Scientist: The target is holo-[acyl-carrier-protein] synthase from Bacillus velezensis: MIFGIGIDIVELHRIENMLSRQARFPQRILTEAEYARFTLLSDKRKIEFLAGRFAAKEAFSKAYGTGIGKELSFQDIETGNDKAGKPVLACAKLDCATVHVSITHTKEYAAAQVVIERLSR

The starting minibinder is: NMTKEEFKEEMEFYYDLALFMQDEDPKNIMFEYYELVKELGDEEGIKKFEEMKEELKKIKFIR

The predicted pose of the binder on its target:
């Protein structure tokens, strides 16, 4: 049963501008594990990675129903990749559910879509 | 407790974050508290800002 669905789109230049103004911005968005990976990327890939994960977490928060805030933080949500390199997403506050995520980008935008499936119990 | 320099950096960070999230209410609130700090002096103003941070976590601009 689909519990929720969410989509988010963010402009890459907005991520770039924020990163140039605030060096700790990635750490506000990314978990420790994601940040470790982020630090190894080239400057261009850093922007794409951060924008994609931001969009994924925003999309998840919309599917979850609360948005990011008191009940759900960026740190509660962690992205990764499976063996085939496919993006995956987990949330520390979500039990008995399957999360599907798709992340894409163009020269100008990153976008993500999330579907949360709740197990029948 | 937070130093005056740390407070300024925190205020600028939250202001920039509010602009990024495009949330006008947290932006206006941050300006109000910045002016209040100037009025109350550093120690009392910083204490008020620390209390305000808990309220700001209930508003979406902290994300």
């Amino acid at each position: 049963m689909i519990f929720g669905i969410g989509i988010d789109i963010v402009e890459l230049h907005r991520i770039e501008n924020m990163l140039s103004r605030q060096a700790r911005f990635p750490q506000r968005i990314l978990t420790e594990a994601e940040y470790a990976r982020f630090t190894l990327l080239s400057d261009k890939r850093k922007i794409e990675f951060l924008a994609g994960r931001f969009a994924a977490k925003e999309a998840f928060s919309k599917a979850y129903g609360t948005g990011i805030g008191k009940e759900l933080s960026f740190q509660d949500i962690e992205t990764g990749n499976d063996k085939a390199g496919k993006p995956v997403l987990a949330c520390a506050k979500l039990d008995c559910a399957t999360v599907h995520v798709s992340i894409t980008h163009t020269k100008e935008y990153a976008a993500a879509q999330v579907v949360i499936e709740r197990l029948s119990r | 407790n937070m130093t005056k320099e740390e407070f300024k950096e925190e205020m600028e960070f939250y202001y920039d974050l509010a602009l990024f999230m495009q949330d006008e209410d947290p932006k206006n609130i941050m300006f109000e508290y910045y002016e209040l700090v100037k009025e109350l002096g550093d120690e009392e103003g910083i204490k008020k800002f620390e209390e305000m941070k808990e309220e700001l976590k209930k508003i979406k601009f902290i994300r």

Colleague: All structures and outcomes here are computed predictions about the interface, not measurements.

Scientist: E12, in the binder's first helix, grazes target Q22. Does E12F improve predicted binding over the starting design?

Colleague: No, predicted binding declines. The mutant has no reliable pose, so the cause is unclear. The start remains the template, the best design so far, which changes only when a mutant beats it.

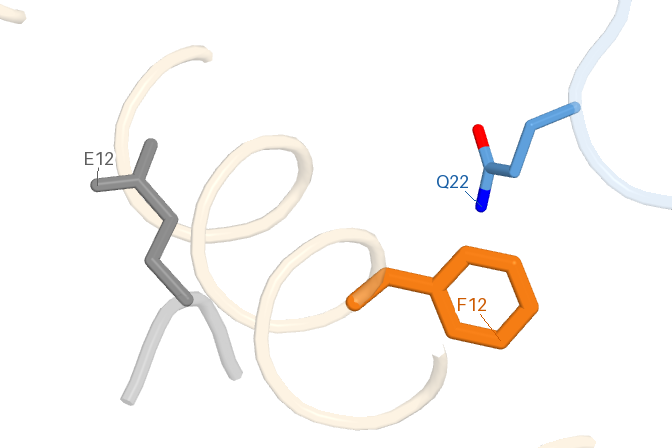
E12F near target Q22, with the old binder overlaid on the new pose, the old side chain gray, the new orange and target residues blue. These views use one predicted model apiece and draw its polar contacts as dashes; only those that persist from model to model count as bonds in the text.

Scientist: Binder D42 sits in a loop without lasting target contact. What does D42S do?

Colleague: Modelled binding probably weakens. The binder cannot be placed confidently, and no lost contact explains why.

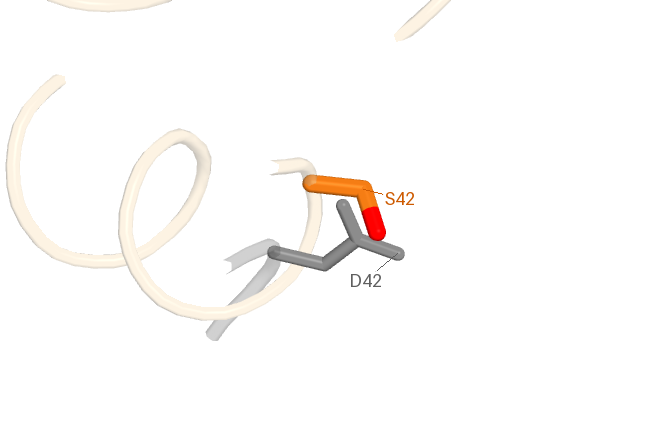
D42S, with the old binder overlaid on the new pose and no target residue nearby.

Scientist: K58, in the binder's third helix, also lacks a steady partner. Does K58Y tend to help or spoil binding?

Colleague: Neither, by prediction. The pose shifts, the tyrosine lies against target G69 and K70, and binder F61 gains a backbone hydrogen bond with target I68, all without net benefit.

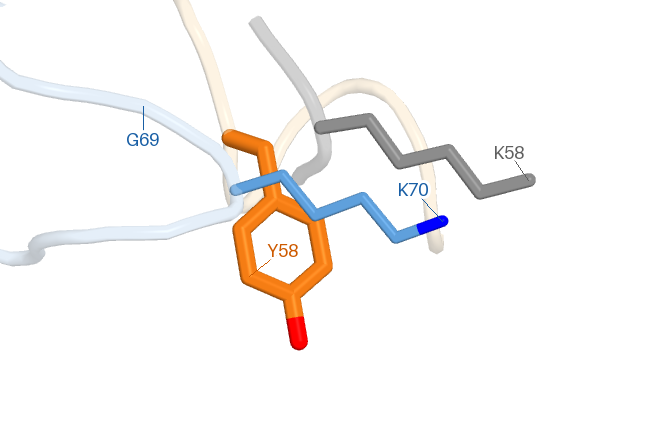
K58Y beside target G69 and K70, with the old binder overlaid on the new pose.

Scientist: M30, in the binder's second helix, has no regular target contact. Does M30L raise, lower or preserve binding?

Colleague: It preserves predicted binding. Leucine finds no partner either, though a shifted pose brings binder K57 and K58 against target K70.

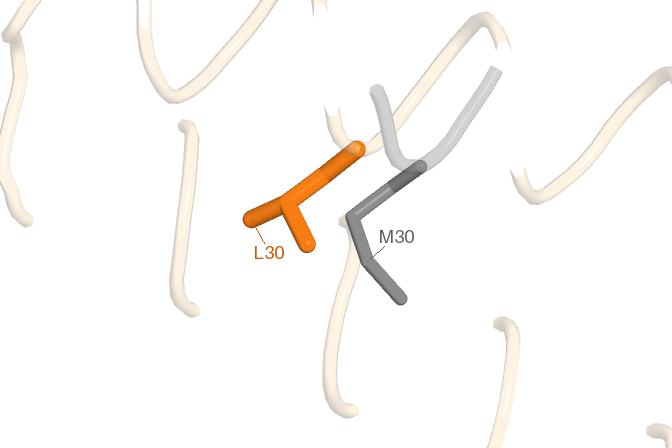
M30L, with the old binder overlaid on the new pose and no target residue nearby.

Scientist: Y14, in the binder's first helix, has no stable hold on the target. Briefly, Y14Q and binding?

Colleague: A slight predicted improvement, making this the template. The glutamine only brushes target R28, but the pose shifts and binder E55 gains a salt bridge with target R21, so the benefit may be indirect.

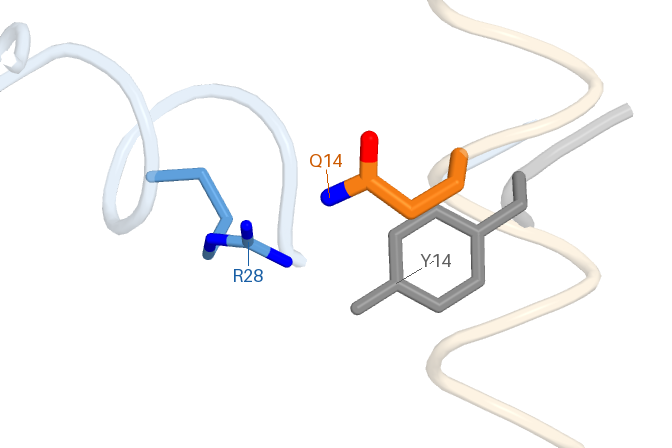
Y14Q beside target R28.

Scientist: Binder D16, on that helix, rests against target M18 and Q22, hydrogen-bonds to that glutamine and forms a salt bridge with target R21. Could D16L boost affinity?

Colleague: No, predicted affinity falls sharply, and no dependable pose emerges. Leucine can supply neither the salt bridge nor the hydrogen bond, which probably help position the helix.

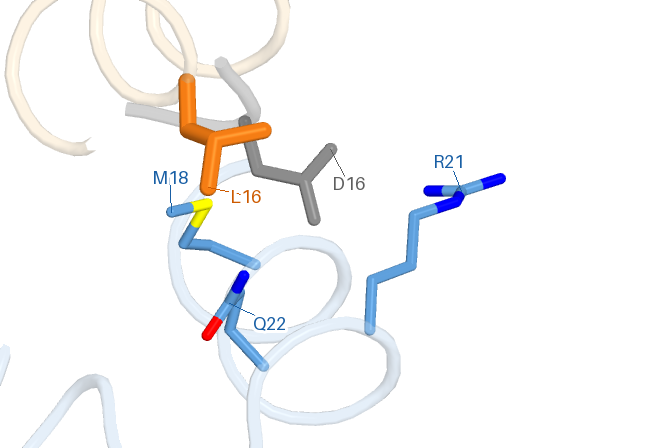
D16L with target M18, R21 and Q22.

Scientist: Further along, binder F20 sits against target R14, I15, M18 and F54, with a backbone hydrogen bond to that arginine. Does F20L improve on the template?

Colleague: Yes, predicted binding improves, and F20L is carried forward. Leucine loses the hydrogen bond but keeps those neighbours and adds target F25. Binder L17 also reaches target F74, and binder M21 meets target E58. A smaller side chain may let the helix settle better into this largely hydrophobic patch.

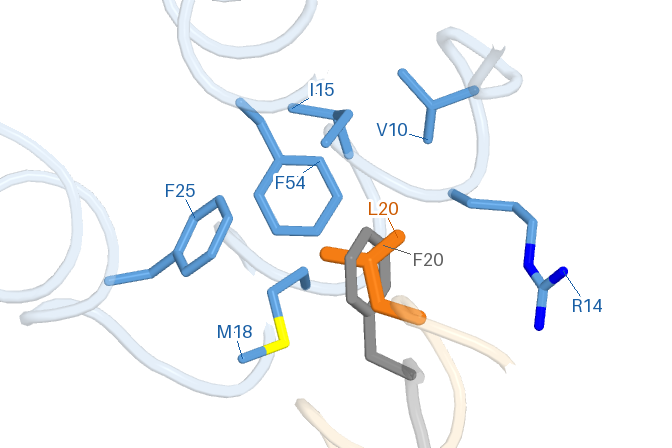
F20L among target V10, R14, I15, M18, F25 and F54.

Scientist: Binder E24, in the loop after that helix, makes no persistent contact. What follows from E24K?

Colleague: Computed binding is essentially unchanged, so the template stays. The lysine hydrogen-bonds to the backbone of target I68, perhaps gaining little over bonding with water.

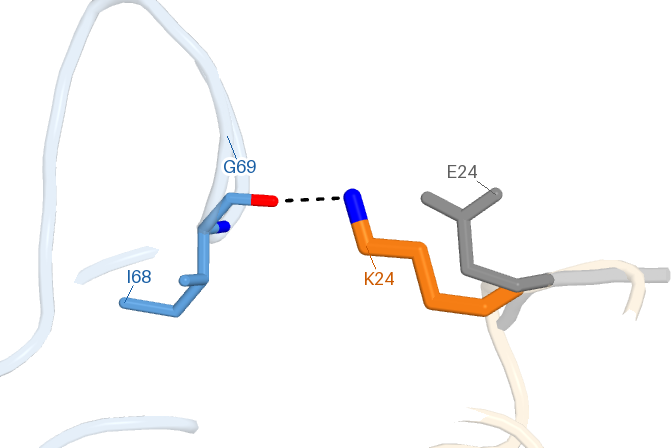
E24K beside target I68 and G69.

Scientist: Binder L20 nestles among target R14, I15, M18, F25 and F54. Does L20M tend to improve or spoil binding?

Colleague: It spoils predicted binding badly, leaving no trustworthy pose. Methionine is hydrophobic too, but longer and more flexible, suggesting that leucine's compact, branched shape matters.

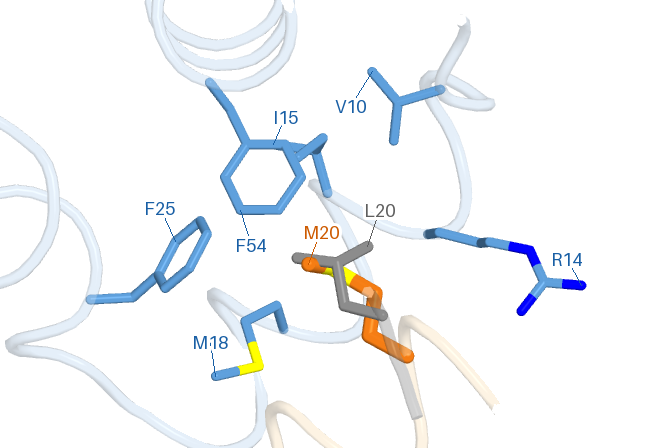
L20M among target V10, R14, I15, M18, F25 and F54.

Scientist: In the binder's loop, D23 lies near the similarly charged target E58, while E24 has no steady partner. Does D23P+E24K raise, lower or preserve binding?

Colleague: It greatly lowers modelled binding, and the placement becomes uncertain. Since E24K alone is neutral, suspicion falls on proline, which may force the loop into an unsuitable shape.

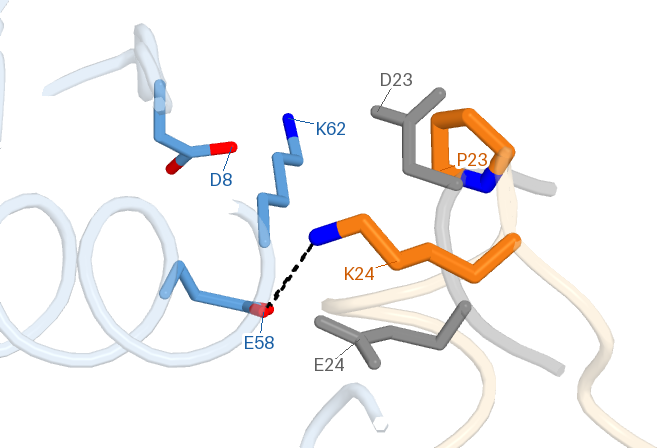
D23P+E24K with target D8, E58 and K62, the old binder overlaid on the new pose.

Scientist: E55, in the binder's third helix, forms a salt bridge with target R21. E55K and binding?

Colleague: Severely impaired in the prediction, with no convincing pose. Reversing the charge probably turns attraction to that arginine into repulsion.

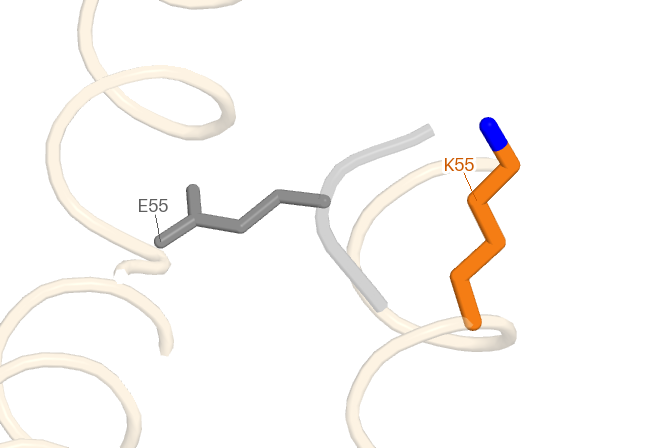
E55K, with the old binder overlaid on the new pose and no target residue nearby.

Scientist: Binder loop residue Q22 skims target R14, and binder E24 is still unengaged. Could Q22S+E24K boost binding?

Colleague: Yes, predicted binding rises slightly, and both substitutions join the template. Binder S22 lightly touches target D8, E58 and K62, while binder K24 hydrogen-bonds to the backbone of target I68. As E24K alone is neutral, the smaller serine probably contributes, by itself or together with the lysine.

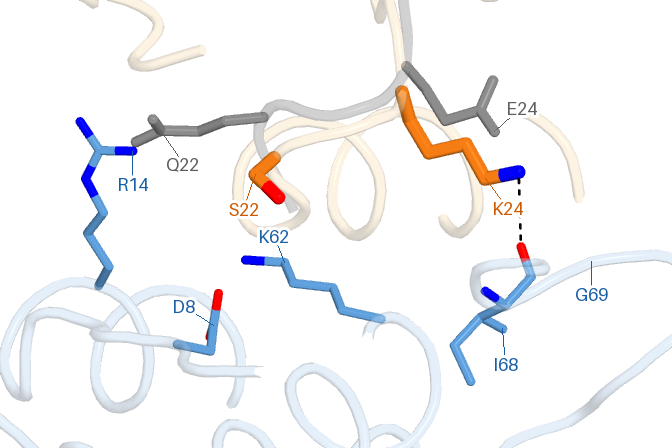
Q22S+E24K with target D8, R14, K62, I68 and G69.

Scientist: Binder D25, in the same loop, has no consistent target contact. Does D25S improve on the template?

Colleague: No, computed binding is on a par, and serine is equally unengaged. Binder L20 loses contact with target I15 while binder K48 moves away from the like charge of target R21, changes that may offset each other.

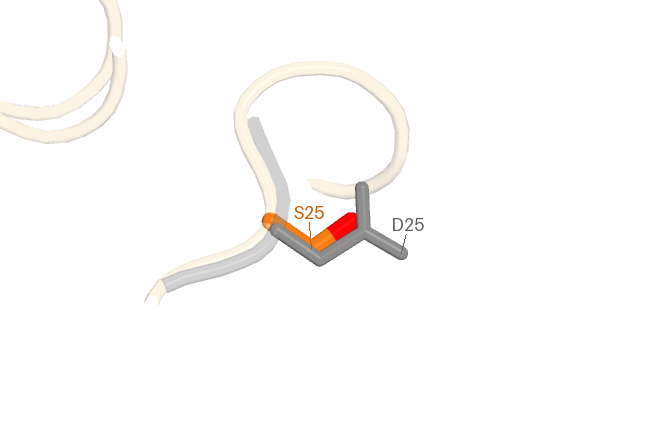
D25S, with no target residue close enough to draw.

Scientist: Binder L20 still contacts target R14, I15, M18, F25 and F54. What is the consequence of reverting it with L20F?

Colleague: Predicted binding becomes weaker. The ring lies against target N17 and R21 instead, and binder M21 trades target E58, I68 and F74 for V10 and R14. The bulkier residue seems to fit the patch less well, displacing its neighbour too.

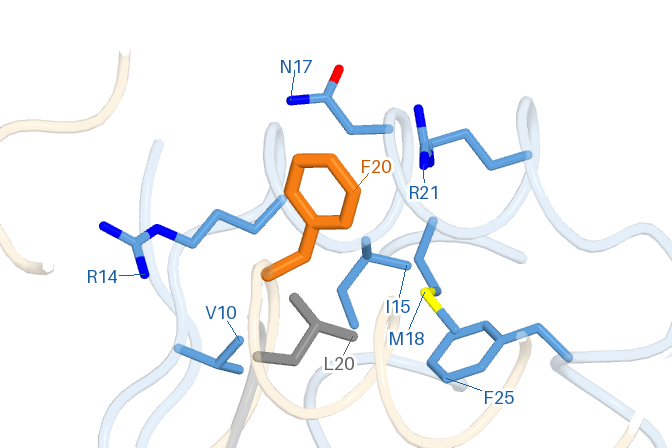
L20F with target V10, R14, I15, N17, M18, R21 and F25.

Scientist: In the binder's first helix, E12 grazes target Q22, and F13 lies against target M18, Q22, F25 and R28. Does E12T+F13Y help or hurt?

Colleague: It hurts modelled binding. The threonine hydrogen-bonds to target Q22 and the tyrosine keeps the same neighbours, but binder L20 loses target I15. Neither substitution appears alone, so the blame cannot be assigned.

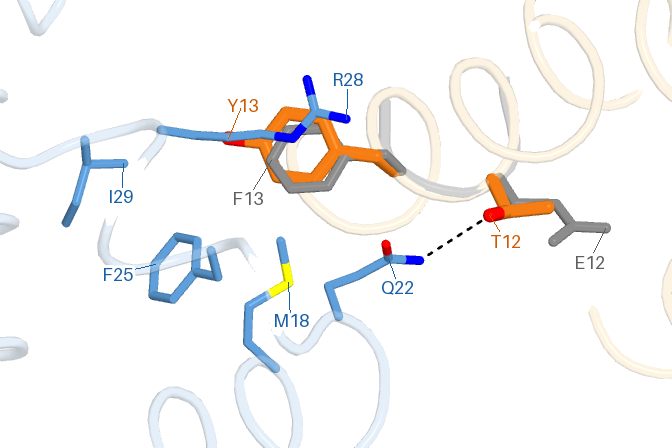
E12T+F13Y with target M18, Q22, F25, R28 and I29.

Scientist: Binder D23 still sits near the negative charge of target E58. Does D23K raise, lower or preserve binding?

Colleague: It preserves predicted binding and is not kept. Lysine finds no lasting partner. Binder S22 gains hydrogen bonds to target D8 and E58, while binder L17 loses target F54, possibly cancelling any benefit.

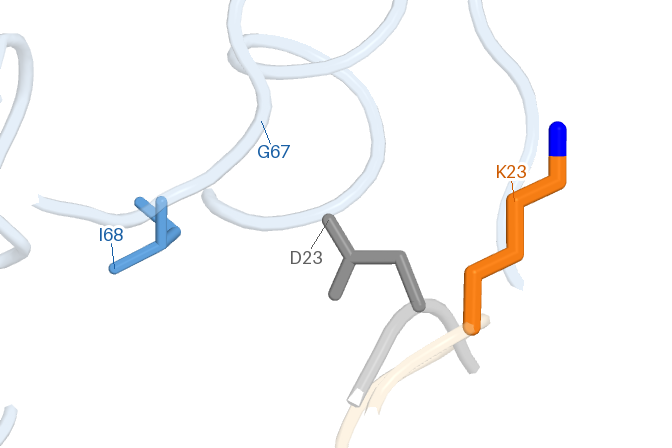
D23K near target G67 and I68.

Scientist: Binder M52, in the third helix, has no steady contact, and binder I59, in the following loop, brushes target R14. M52L+I59V and binding?

Colleague: A large predicted loss. The leucine remains unengaged, and the valine skims target T66, G67 and I68 in a shifted pose. Binder L17, M21 and K24 lose their respective contacts with target F54, F74 and I68. That rearrangement may explain the loss, but neither substitution can be singled out.

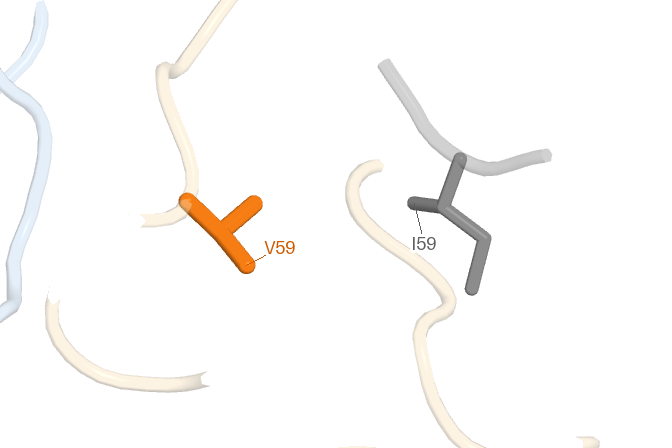
I59V, with the old binder overlaid on the new pose and no target residue nearby.

Scientist: Binder S22 lightly touches target D8, E58 and K62. Could S22N boost affinity?

Colleague: No, expected affinity stays level, so serine remains. Asparagine brushes the same residues and seems to fit this polar spot similarly, although binder L20 loses target I15.

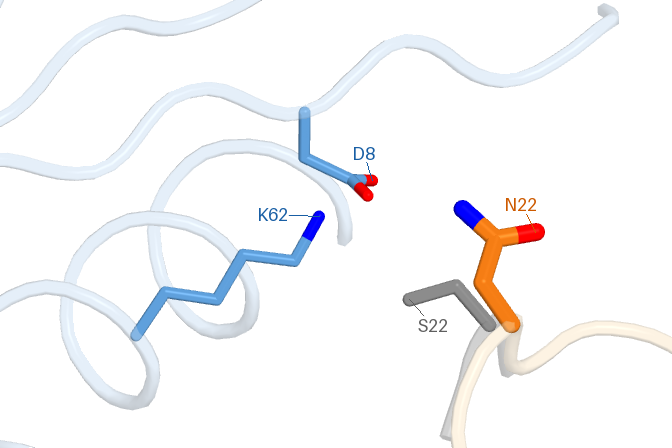
S22N beside target D8 and K62.

Scientist: With that same lightly touching serine as the starting point, does S22T improve on the template?

Colleague: No, predicted binding declines steeply. Threonine hydrogen-bonds to target D8 and K62, but binder M21 loses target F74 and binder E55 loses its salt bridge with target R21. Unlike serine, asparagine or glutamine, threonine branches next to the backbone, which may distort the loop.

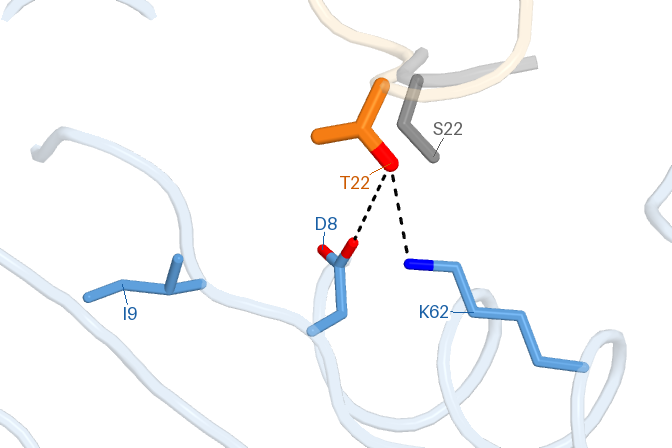
S22T beside target D8, I9 and K62.

Scientist: Which design is best overall?

Colleague: The one carrying Y14Q+F20L+Q22S+E24K. It is predicted to bind far better than the start, with moderate confidence in its interface: NMTKEEFKEEMEFQYDLALLMSDKDPKNIMFEYYELVKELGDEEGIKKFEEMKEELKKIKFIR

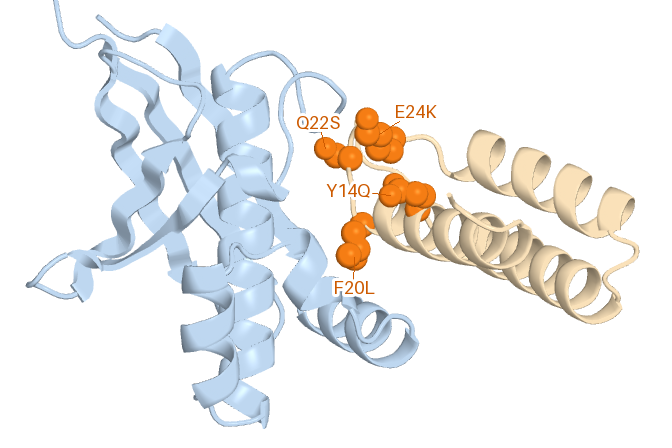
The final complex, with the target pale blue, the binder pale orange and side chains that differ from the start as orange spheres.

Scientist: What does this target want from a binder?

Colleague: The predictions favor a hydrophobic face made of binder F13, L17, L20 and M21, covering target I15, M18, F25, F54, I68 and F74. Shape matters at binder position 20, where leucine beats both phenylalanine and methionine. Around that face they favor acidic side chains: binder D16 and E55 pair with target R21, and binder E10 with target R28.

In the binder's loop, they favor serine or asparagine at 22 and accept lysine at 24, which reaches the backbone of target I68. Glutamine at binder position 14 helps slightly.

They disfavor leucine at binder position 16, lysine at 55, threonine at 22 and probably proline at 23, as well as E12F, E12T+F13Y and M52L+I59V. Even residues with little target contact can matter, and extra hydrogen bonds seem a poor trade for the hydrophobic fit or the salt bridges around it.